The target is a MoaD/ThiS family protein from Halobacteria.

Target sequence: MQVEVNCYGAVGEAVGGKSHEMTLEDGATVRTVVERLDERAPGLLDRLLHDDPKPLVVMRNVRHVSIQDGGGTRLEDGDTLALSDPPMPEG

Starting antibody Fv, with heavy (HC) and light (LC) chains each numbered sequentially: VH: QVQLQQPGAELVKPGASVKLSCKASGYTLSFDTINWVKQRPGQGLEWIGNIFPPNSQTNYNEKFKRKATLTVDTSSSTAYMQLSSLTSDDSAVYYCVRNDMLRLKFDYWGQGTLVTVSA VL: DIVMTQAAPSVSVTPGESVSISCRSSKSLPEVYGHSLLYWFLQRPGQSPQLLIYRGSDRFSGVPDRFSGSGSGTAFTLRISRVEAEDVGVYYCLQDLESPSTFGAGTKLELK

Predicted structure:
Amino acid sequence: MQVEVNCYGAVGEAVGGKSHEMTLEDGATVRTVVERLDERAPGLLDRLLHDDPKPLVVMRNVRHVSIQDGGGTRLEDGDTLALSDPPMPEG
Amino acid sequence: QVQLQQPGAELVKPGASVKLSCKASGYTLSFDTINWVKQRPGQGLEWIGNIFPPNSQTNYNEKFKRKATLTVDTSSSTAYMQLSSLTSDDSAVYYCVRNDMLRLKFDYWGQGTLVTVSA
Amino acid sequence: DIVMTQAAPSVSVTPGESVSISCRSSKSLPEVYGHSLLYWFLQRPGQSPQLLIYRGSDRFSGVPDRFSGSGSGTAFTLRISRVEAEDVGVYYCLQDLESPSTFGAGTKLELK
Repeated sequence: MQVEVNCYGAVGEAVGGKSHEMTLEDGATVRTVVERLDERAPGLLDRLLHDDPKPLVVMRNVRHVSIQDGGGTRLEDGDTLALSDPPMPEG
Repeated sequence: QVQLQQPGAELVKPGASVKLSCKASGYTLSFDTINWVKQRPGQGLEWIGNIFPPNSQTNYNEKFKRKATLTVDTSSSTAYMQLSSLTSDDSAVYYCVRNDMLRLKFDYWGQGTLVTVSA
Repeated sequence: DIVMTQAAPSVSVTPGESVSISCRSSKSLPEVYGHSLLYWFLQRPGQSPQLLIYRGSDRFSGVPDRFSGSGSGTAFTLRISRVEAEDVGVYYCLQDLESPSTFGAGTKLELK
């Protein structure tokens, strides 16, 4: 399957680019994608699996994976993932 | 400065279609959704749907799924909503509103387009 | 669909006093990254709605600190301290946890 992975802000800087197209095996999950990105940006996988101190915001299409199966959320061909740091309050 | 620009009014006949525009300026379209909201005169707010410009993915309120079609032209930073088979029930102000998905806030509203369906 | 209920269609308040506006959801709104996806807007007469409170309790830029949002689960409150004439309008809550996003019916604030 083919998925598009968009990394925003400091996450994009850490992985070396904003937009990544990935070819994945059937049955791949959000965790699968973050594991590949973790090779370039160590610590991303820990942030996916552990909420503190700095969780990873992940959206599959326009839905937060935190209210789905988290890292275990299954992917489908043509899906778009968005990865970002958590939002900060305005001052 | 972020702005969502909408035309002020549209006068249309029953049975026709209208395409409403929402031009974003003051930022590049990014990790935001553009949401559309209906308000009939003297009534509350109804969410119609949204679009995610990077891949044009949409979500619709089921009530509007056969009424509204959401599109986006990223080269002009303009979102569109087409309303079809217009009736008097479609006479309303229609807002576009940005949801900043990184900051989890609906921060900028257009000024609204008044659609009047009249014979 | 999550139904958002604002039980009071209007409230009247004496200038300088405080008022609370209630919003209830038909389903618990679990937090996303520590935040409720629950929003408050003010629509002044003849204007577009404007954001007051996002993420349940965060004030938007330029919103006076006499506005505060609180609550969790199914029950949420907007409190307005020291109400002024410029606070007159209709207040709407919105949930964005699930599609469709849904508004409450609104609560009109009037001065006595």

All structures and effects described here come from computational prediction rather than measurement, and real binding may differ.

The starting design is the first template, the running best on which each candidate is built. What follows from HC P53→S and HC L102→A? P53, in CDR-H2, has no lasting target contact, while L102, in CDR-H3, rests against target Y8.

Result: This candidate is a far better predicted binder and becomes the template. S53 stays off the target and A102 only grazes target P87, but the antibody shifts. HC F52, P54 and Q57 gain contact with target M59, Y8 and T80, respectively, while HC F31 leaves target A82 and Q57 loses its hydrogen bond to target N61. The new seating probably explains the gain, though neither swap can be credited alone.

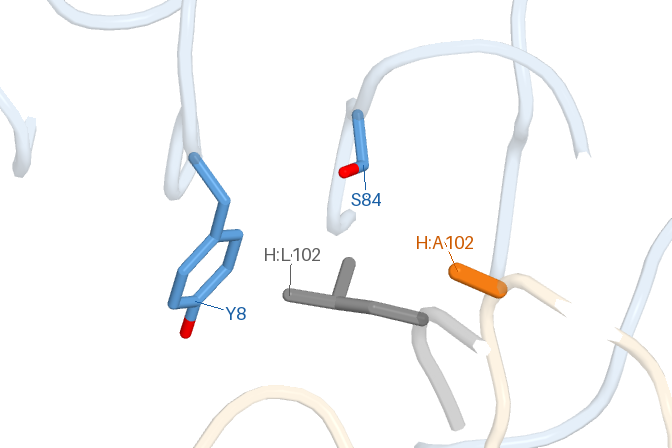
HC L102→A near target Y8 and S84, with the old side chain gray, the new one orange and target residues blue. Each close-up shows one of several predicted models, with close polar atoms joined by dashes; the discussion ignores those that don't recur across predictions.

How do HC Q57→A, HC M101→Q and LC S36→I fare together? Q57 lies against target V62 and T80. M101 contacts target M59 and H64, hydrogen-bonding to H64 through its backbone. S36 has no consistent contact.

Result: The combination is computed to be highly unfavorable, and the template stays. No reliable complex is predicted. Shortening Q57 and making position 101 polar may both weaken nonpolar contact.

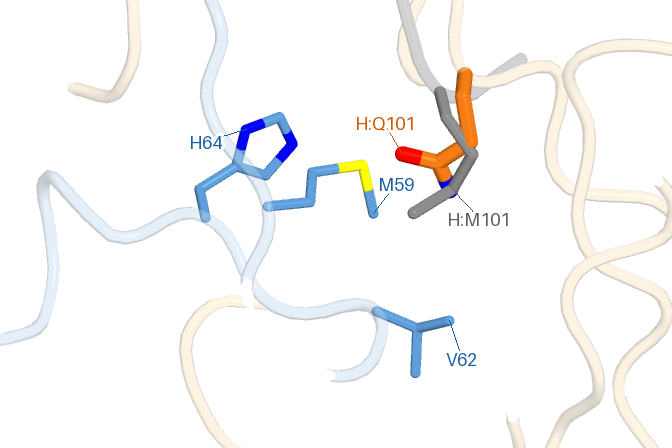
HC M101→Q beside target M59, V62 and H64.

What about HC N59→G with LC E98→M? N59 hydrogen-bonds to the backbone of target N61, and E98, in CDR-L3, brushes target R63.

Result: Predicted binding is about unchanged, so the template stands. G59 loses contact, M98 still brushes R63, and LC S99 no longer bonds to R63. Those hydrogen bonds appear dispensable here.

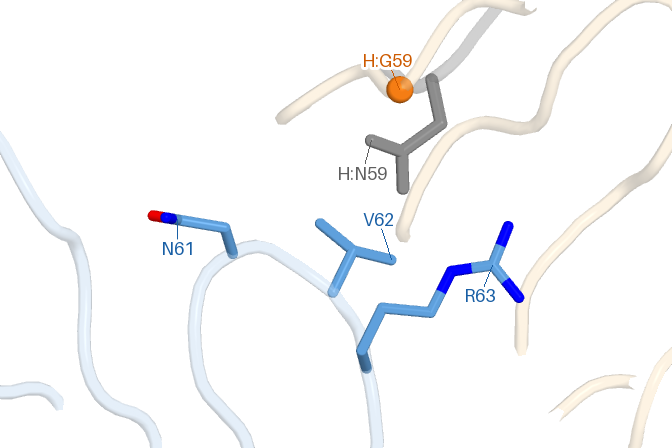
HC N59→G near target N61, V62 and R63.

LC S101, in CDR-L3, hydrogen-bonds to target R63. What does LC S101→D do?

Result: The swap is computed to be roughly neutral and is not kept. D101 forms a salt bridge with R63, but the backbone of LC D96 loses its hydrogen bond to that arginine. One interaction may simply offset the other.

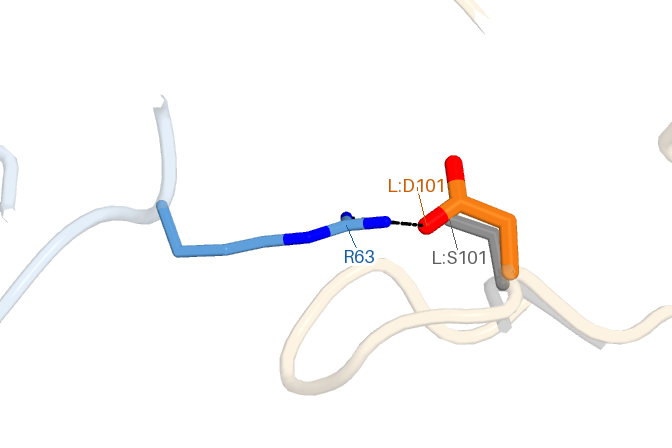
LC S101→D beside target R63.

And if that serine's hydroxyl, bonded to target R63, moves onto an aromatic ring through LC S101→Y?

Result: The candidate is a much poorer predicted binder and is dropped. It finds no dependable pose. Since serine and aspartate both fit, tyrosine is probably too large for the space around R63.

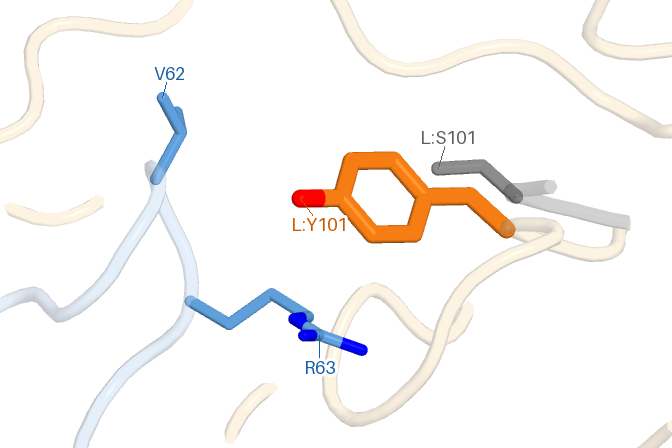
LC S101→Y near target V62 and R63.

What comes of HC F31→L, HC R103→L and HC L104→F? F31, in CDR-H1, covers target Y8, V57, M59 and S84. In CDR-H3, R103 contacts target M88 and L104 contacts target H64.

Result: Computed to be unfavorable, the set is discarded. L31 reaches only Y8, L103 moves to target P87, and F104 stays on H64. HC M101 gains target A82 and S84 but loses its packing with H64, as does LC V32, and LC Y33 loses its hydrogen bond there. A looser hold on H64 may be the cost.

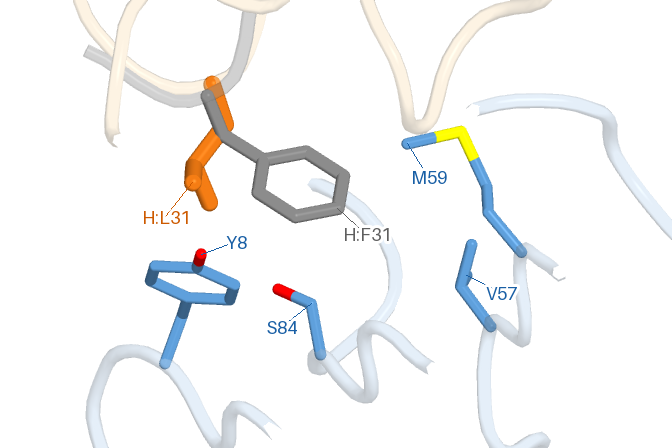
HC F31→L with target Y8, V57, M59 and S84.

HC F52, in CDR-H2, sits on target Y8, M59 and V62. How does HC F52→H compare?

Result: This single swap is computed to be strongly unfavorable, leaving the template in place. The antibody's position becomes uncertain. Histidine is smaller and more polar than phenylalanine, which likely makes it a poor cover for this hydrophobic patch.

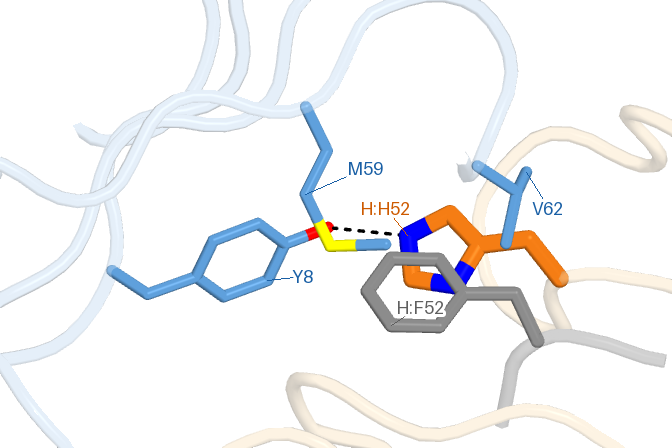
HC F52→H facing target Y8, M59 and V62.

LC D96, in CDR-L3, meets target R63 with a salt bridge and a backbone hydrogen bond. What is the effect of LC D96→S?

Result: A far poorer predicted binder emerges, and it is set aside. No trustworthy pose remains. Serine retains the backbone but lacks the charge, suggesting that the salt bridge anchors this loop.

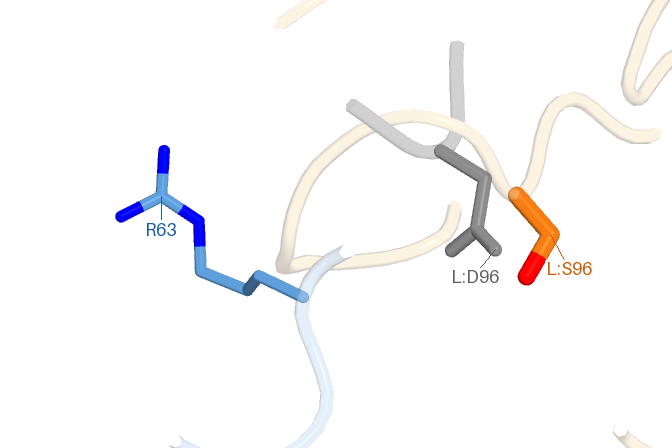
LC D96→S beside target R63.

LC S99 and S101 both hydrogen-bond to target R63. What happens with LC S99→R and LC S101→L?

Result: The pair is computed to be very unfavorable and is not adopted. R99 lies against R63 and bonds to the backbone of target N61, which HC N59 releases, while L101 has no stable contact. Despite some added packing elsewhere, R63 has traded polar partners for a like charge, a plausible cause.

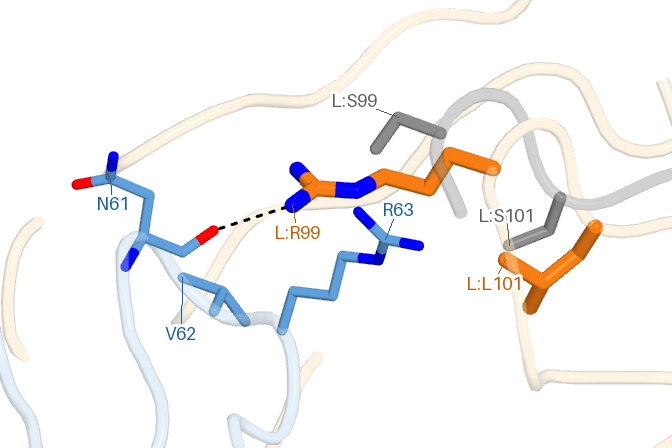
LC S99→R and LC S101→L around target N61, V62 and R63.

How do HC M101→I, LC E31→L and LC Y54→K perform? M101 contacts target M59 and H64. E31, in CDR-L1, skims target S66 and Q68, and framework Y54 hydrogen-bonds to target E90.

Result: The candidate is a poorer predicted binder, so the template holds. I101 keeps the methionine's contacts, the L31 backbone bonds to S66 and Q68, and K54 forms a salt bridge with E90. However, HC F31 leaves target S84, HC P54 leaves target Y8, and LC D96 loses its backbone bond to target R63. New bonds at the rim apparently fail to repay central losses.

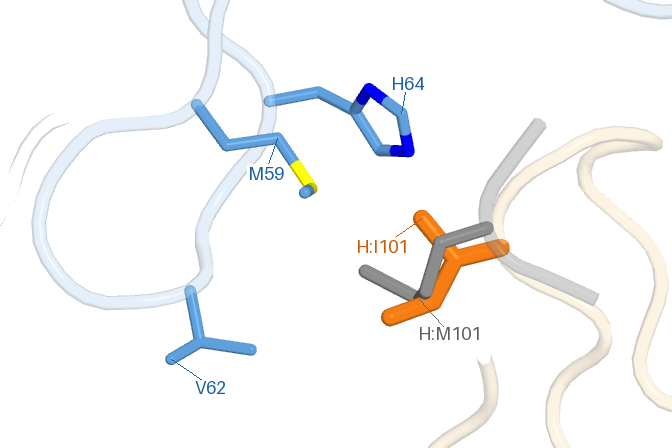
HC M101→I beside target M59, V62 and H64.

What do HC A102→L, LC H35→Y and LC S99→N bring? A102 grazes target P87, H35 in CDR-L1 has no regular contact, and S99 hydrogen-bonds to target R63.

Result: Together they are computed to be favorable and give the new template. L102 now settles on target V57, rather than Y8 as in the starting pose. N99 preserves the R63 bond, and Y35 stays clear of the target. The added hydrophobic contact is a likely contributor, though it is not isolated.

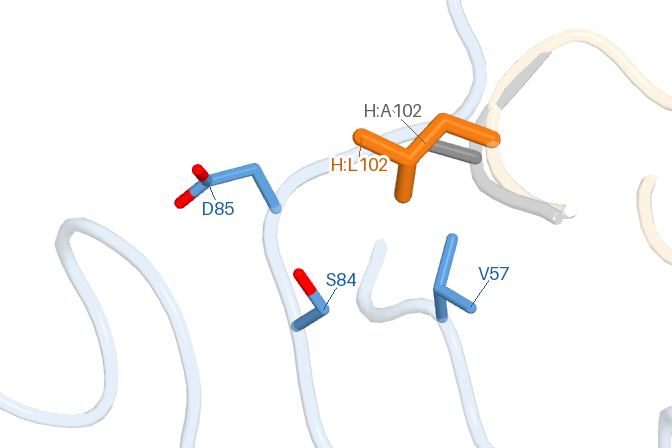
HC A102→L near target V57, S84 and D85.

Where do HC N55→D, HC R103→G and HC L104→G lead? N55, in CDR-H2, lightly touches target N6, Y8 and T80. R103 rests on target M88, and L104 on target H64.

Result: This much poorer predicted binder is abandoned. It has no convincing pose. The glycines remove contacting side chains and may loosen CDR-H3, and the aspartate's share cannot be separated.

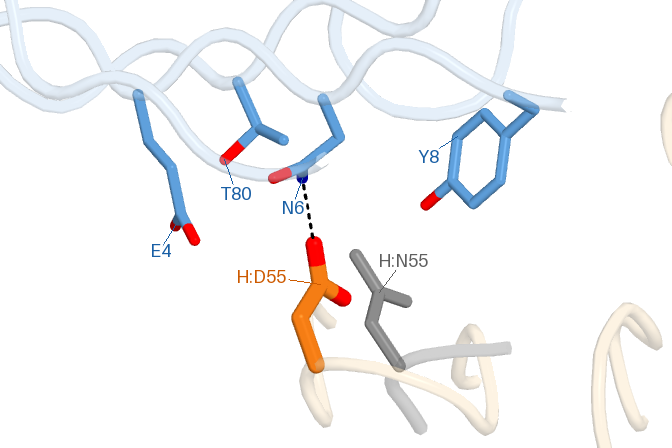
HC N55→D near target E4, N6, Y8 and T80.

What about HC M101→I with HC L102→M? M101 lies on target M59 and H64, and L102 on target V57.

Result: The swaps are computed to be sharply unfavorable, and the template remains. I101 keeps M59 and the backbone bond to H64 but no longer packs against H64. M102 leaves V57 and merely skirts target S84 through P87. HC F31 also loses target V57 and S84, and HC F52 loses target Y8, so the hydrophobic center seems to loosen.

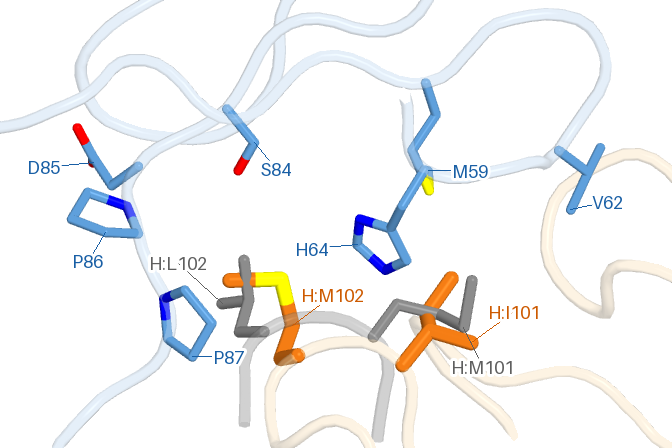
HC M101→I and HC L102→M with target M59, V62, H64 and S84 through P87.

LC P100, in CDR-L3, makes glancing contact with target R63. What does LC P100→D change?

Result: It yields a poorer predicted binder and is left behind. The backbones of D100 and LC E98 now bond to R63, but the LC D96 backbone and LC N99 let go, and HC R103 leaves target M88. No new salt bridge appears. Proline may hold the loop in a shape that suits R63.

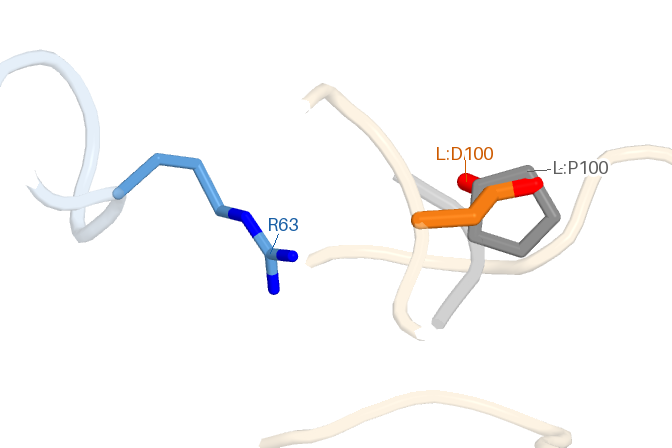
LC P100→D beside target R63.

How do HC F31→L, LC E31→R and LC D96→E combine? F31 spans target Y8, V57, M59 and S84, E31 skims target S66 and Q68, and D96 pairs with target R63.

Result: Predicted binding stays about level, and the template is retained. E96 keeps the salt bridge and backbone bond, consistent with charge mattering more than length. HC L31 again reaches only Y8, and the LC R31 backbone bonds to Q68. Gains by HC Q57, M101 and L102 at target T80, V62 and P87 may compensate for the lost ring.

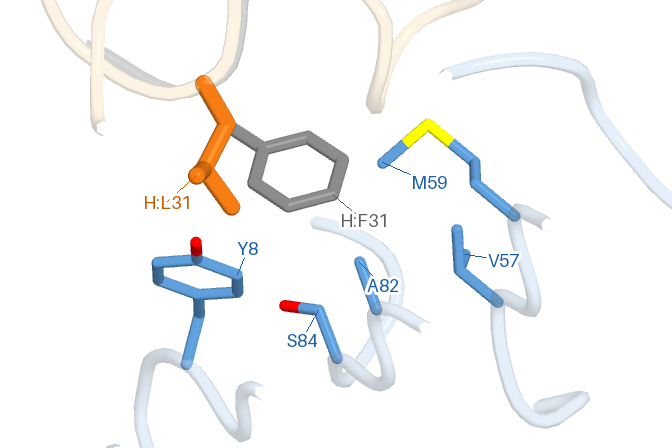
HC F31→L with target Y8, V57, M59, A82 and S84.

LC Y33, in CDR-L1, lies against target V57 and H64 and hydrogen-bonds to H64 and the target V58 backbone. What is the outcome of LC Y33→M?

Result: The candidate is a better predicted binder and takes over as template. M33 keeps only the V57 contact. HC L102 and R103 gain target P87, R103 exchanges packing on target M88 for a bond to its backbone, and HC F31 leaves V57. Flexible methionine may let CDR-H3 settle more comfortably, though the contacts do not fully explain the gain.

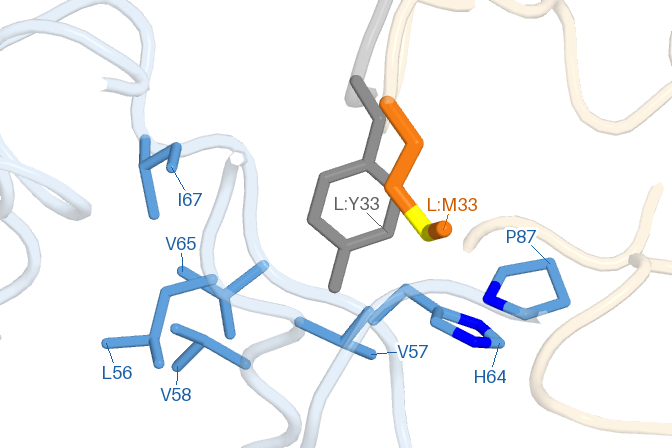
LC Y33→M near target V57, V58, H64 and P87.

What results from HC N59→D, HC L102→Q and LC L97→G? N59 bonds to the target N61 backbone, L102 contacts target V57 and P87, and L97 brushes target R63.

Result: The trio is computed to be highly unfavorable, so the template is unchanged. D59 forms a salt bridge with R63, which loses its bond to LC N99, and G97 remains marginal. Q102 keeps P87 and bonds to target S84 and the D85 backbone, but leaves V57. Polar bonds, which must compete with water, may be poor substitutes for that hydrophobic contact.

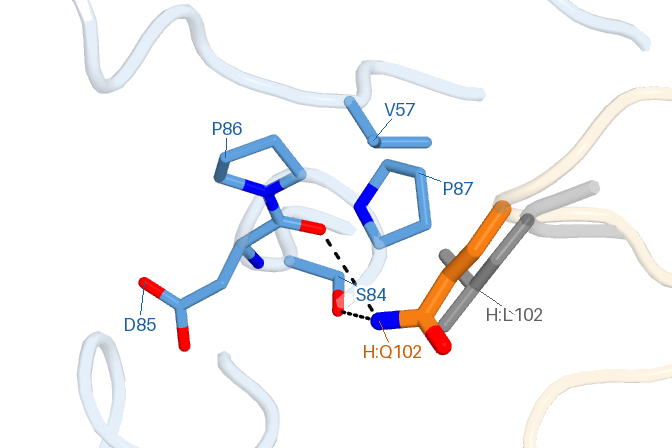
HC L102→Q with target V57 and S84 through P87.

The best design overall carries HC P53→S, LC Y33→M, LC H35→Y and LC S99→N, with HC L102 restored. It is a far better predicted binder than the start, and its interface is modelled with confidence.

Final sequence: VH: QVQLQQPGAELVKPGASVKLSCKASGYTLSFDTINWVKQRPGQGLEWIGNIFSPNSQTNYNEKFKRKATLTVDTSSSTAYMQLSSLTSDDSAVYYCVRNDMLRLKFDYWGQGTLVTVSA VL: DIVMTQAAPSVSVTPGESVSISCRSSKSLPEVMGYSLLYWFLQRPGQSPQLLIYRGSDRFSGVPDRFSGSGSGTAFTLRISRVEAEDVGVYYCLQDLENPSTFGAGTKLELK

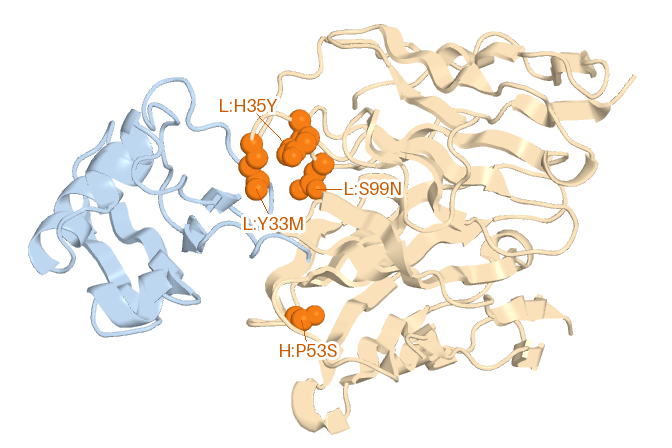
The whole final complex, with the target pale blue, the binder pale orange and side chains that differ from the start as orange spheres.

For this target, the predictions favor hydrophobic cover over Y8, M59 and V62, supplied by HC F52 with support from HC F31 and M101. Target V57 and P87 suit nonpolar chains such as HC L102, joined at V57 by LC M33. Target H64 takes packing from HC M101, HC L104 and LC V32, plus a backbone bond from M101. Target R63 favors an acid at LC 96 and small polar partners at LC 99 and 101, with LC P100 retained. HC R103 and K105 pair with target E90, although their individual value is untested.

The predictions argue against histidine at HC 52, losing the charge at LC 96 and bulk at LC 101. Less certainly, because these swaps come in groups, they disfavor a positive charge beside target R63 and polar residues or glycines in place of the hydrophobic CDR-H3 side chains. Extra hydrogen bonds and salt bridges do not by themselves make a better predicted binder.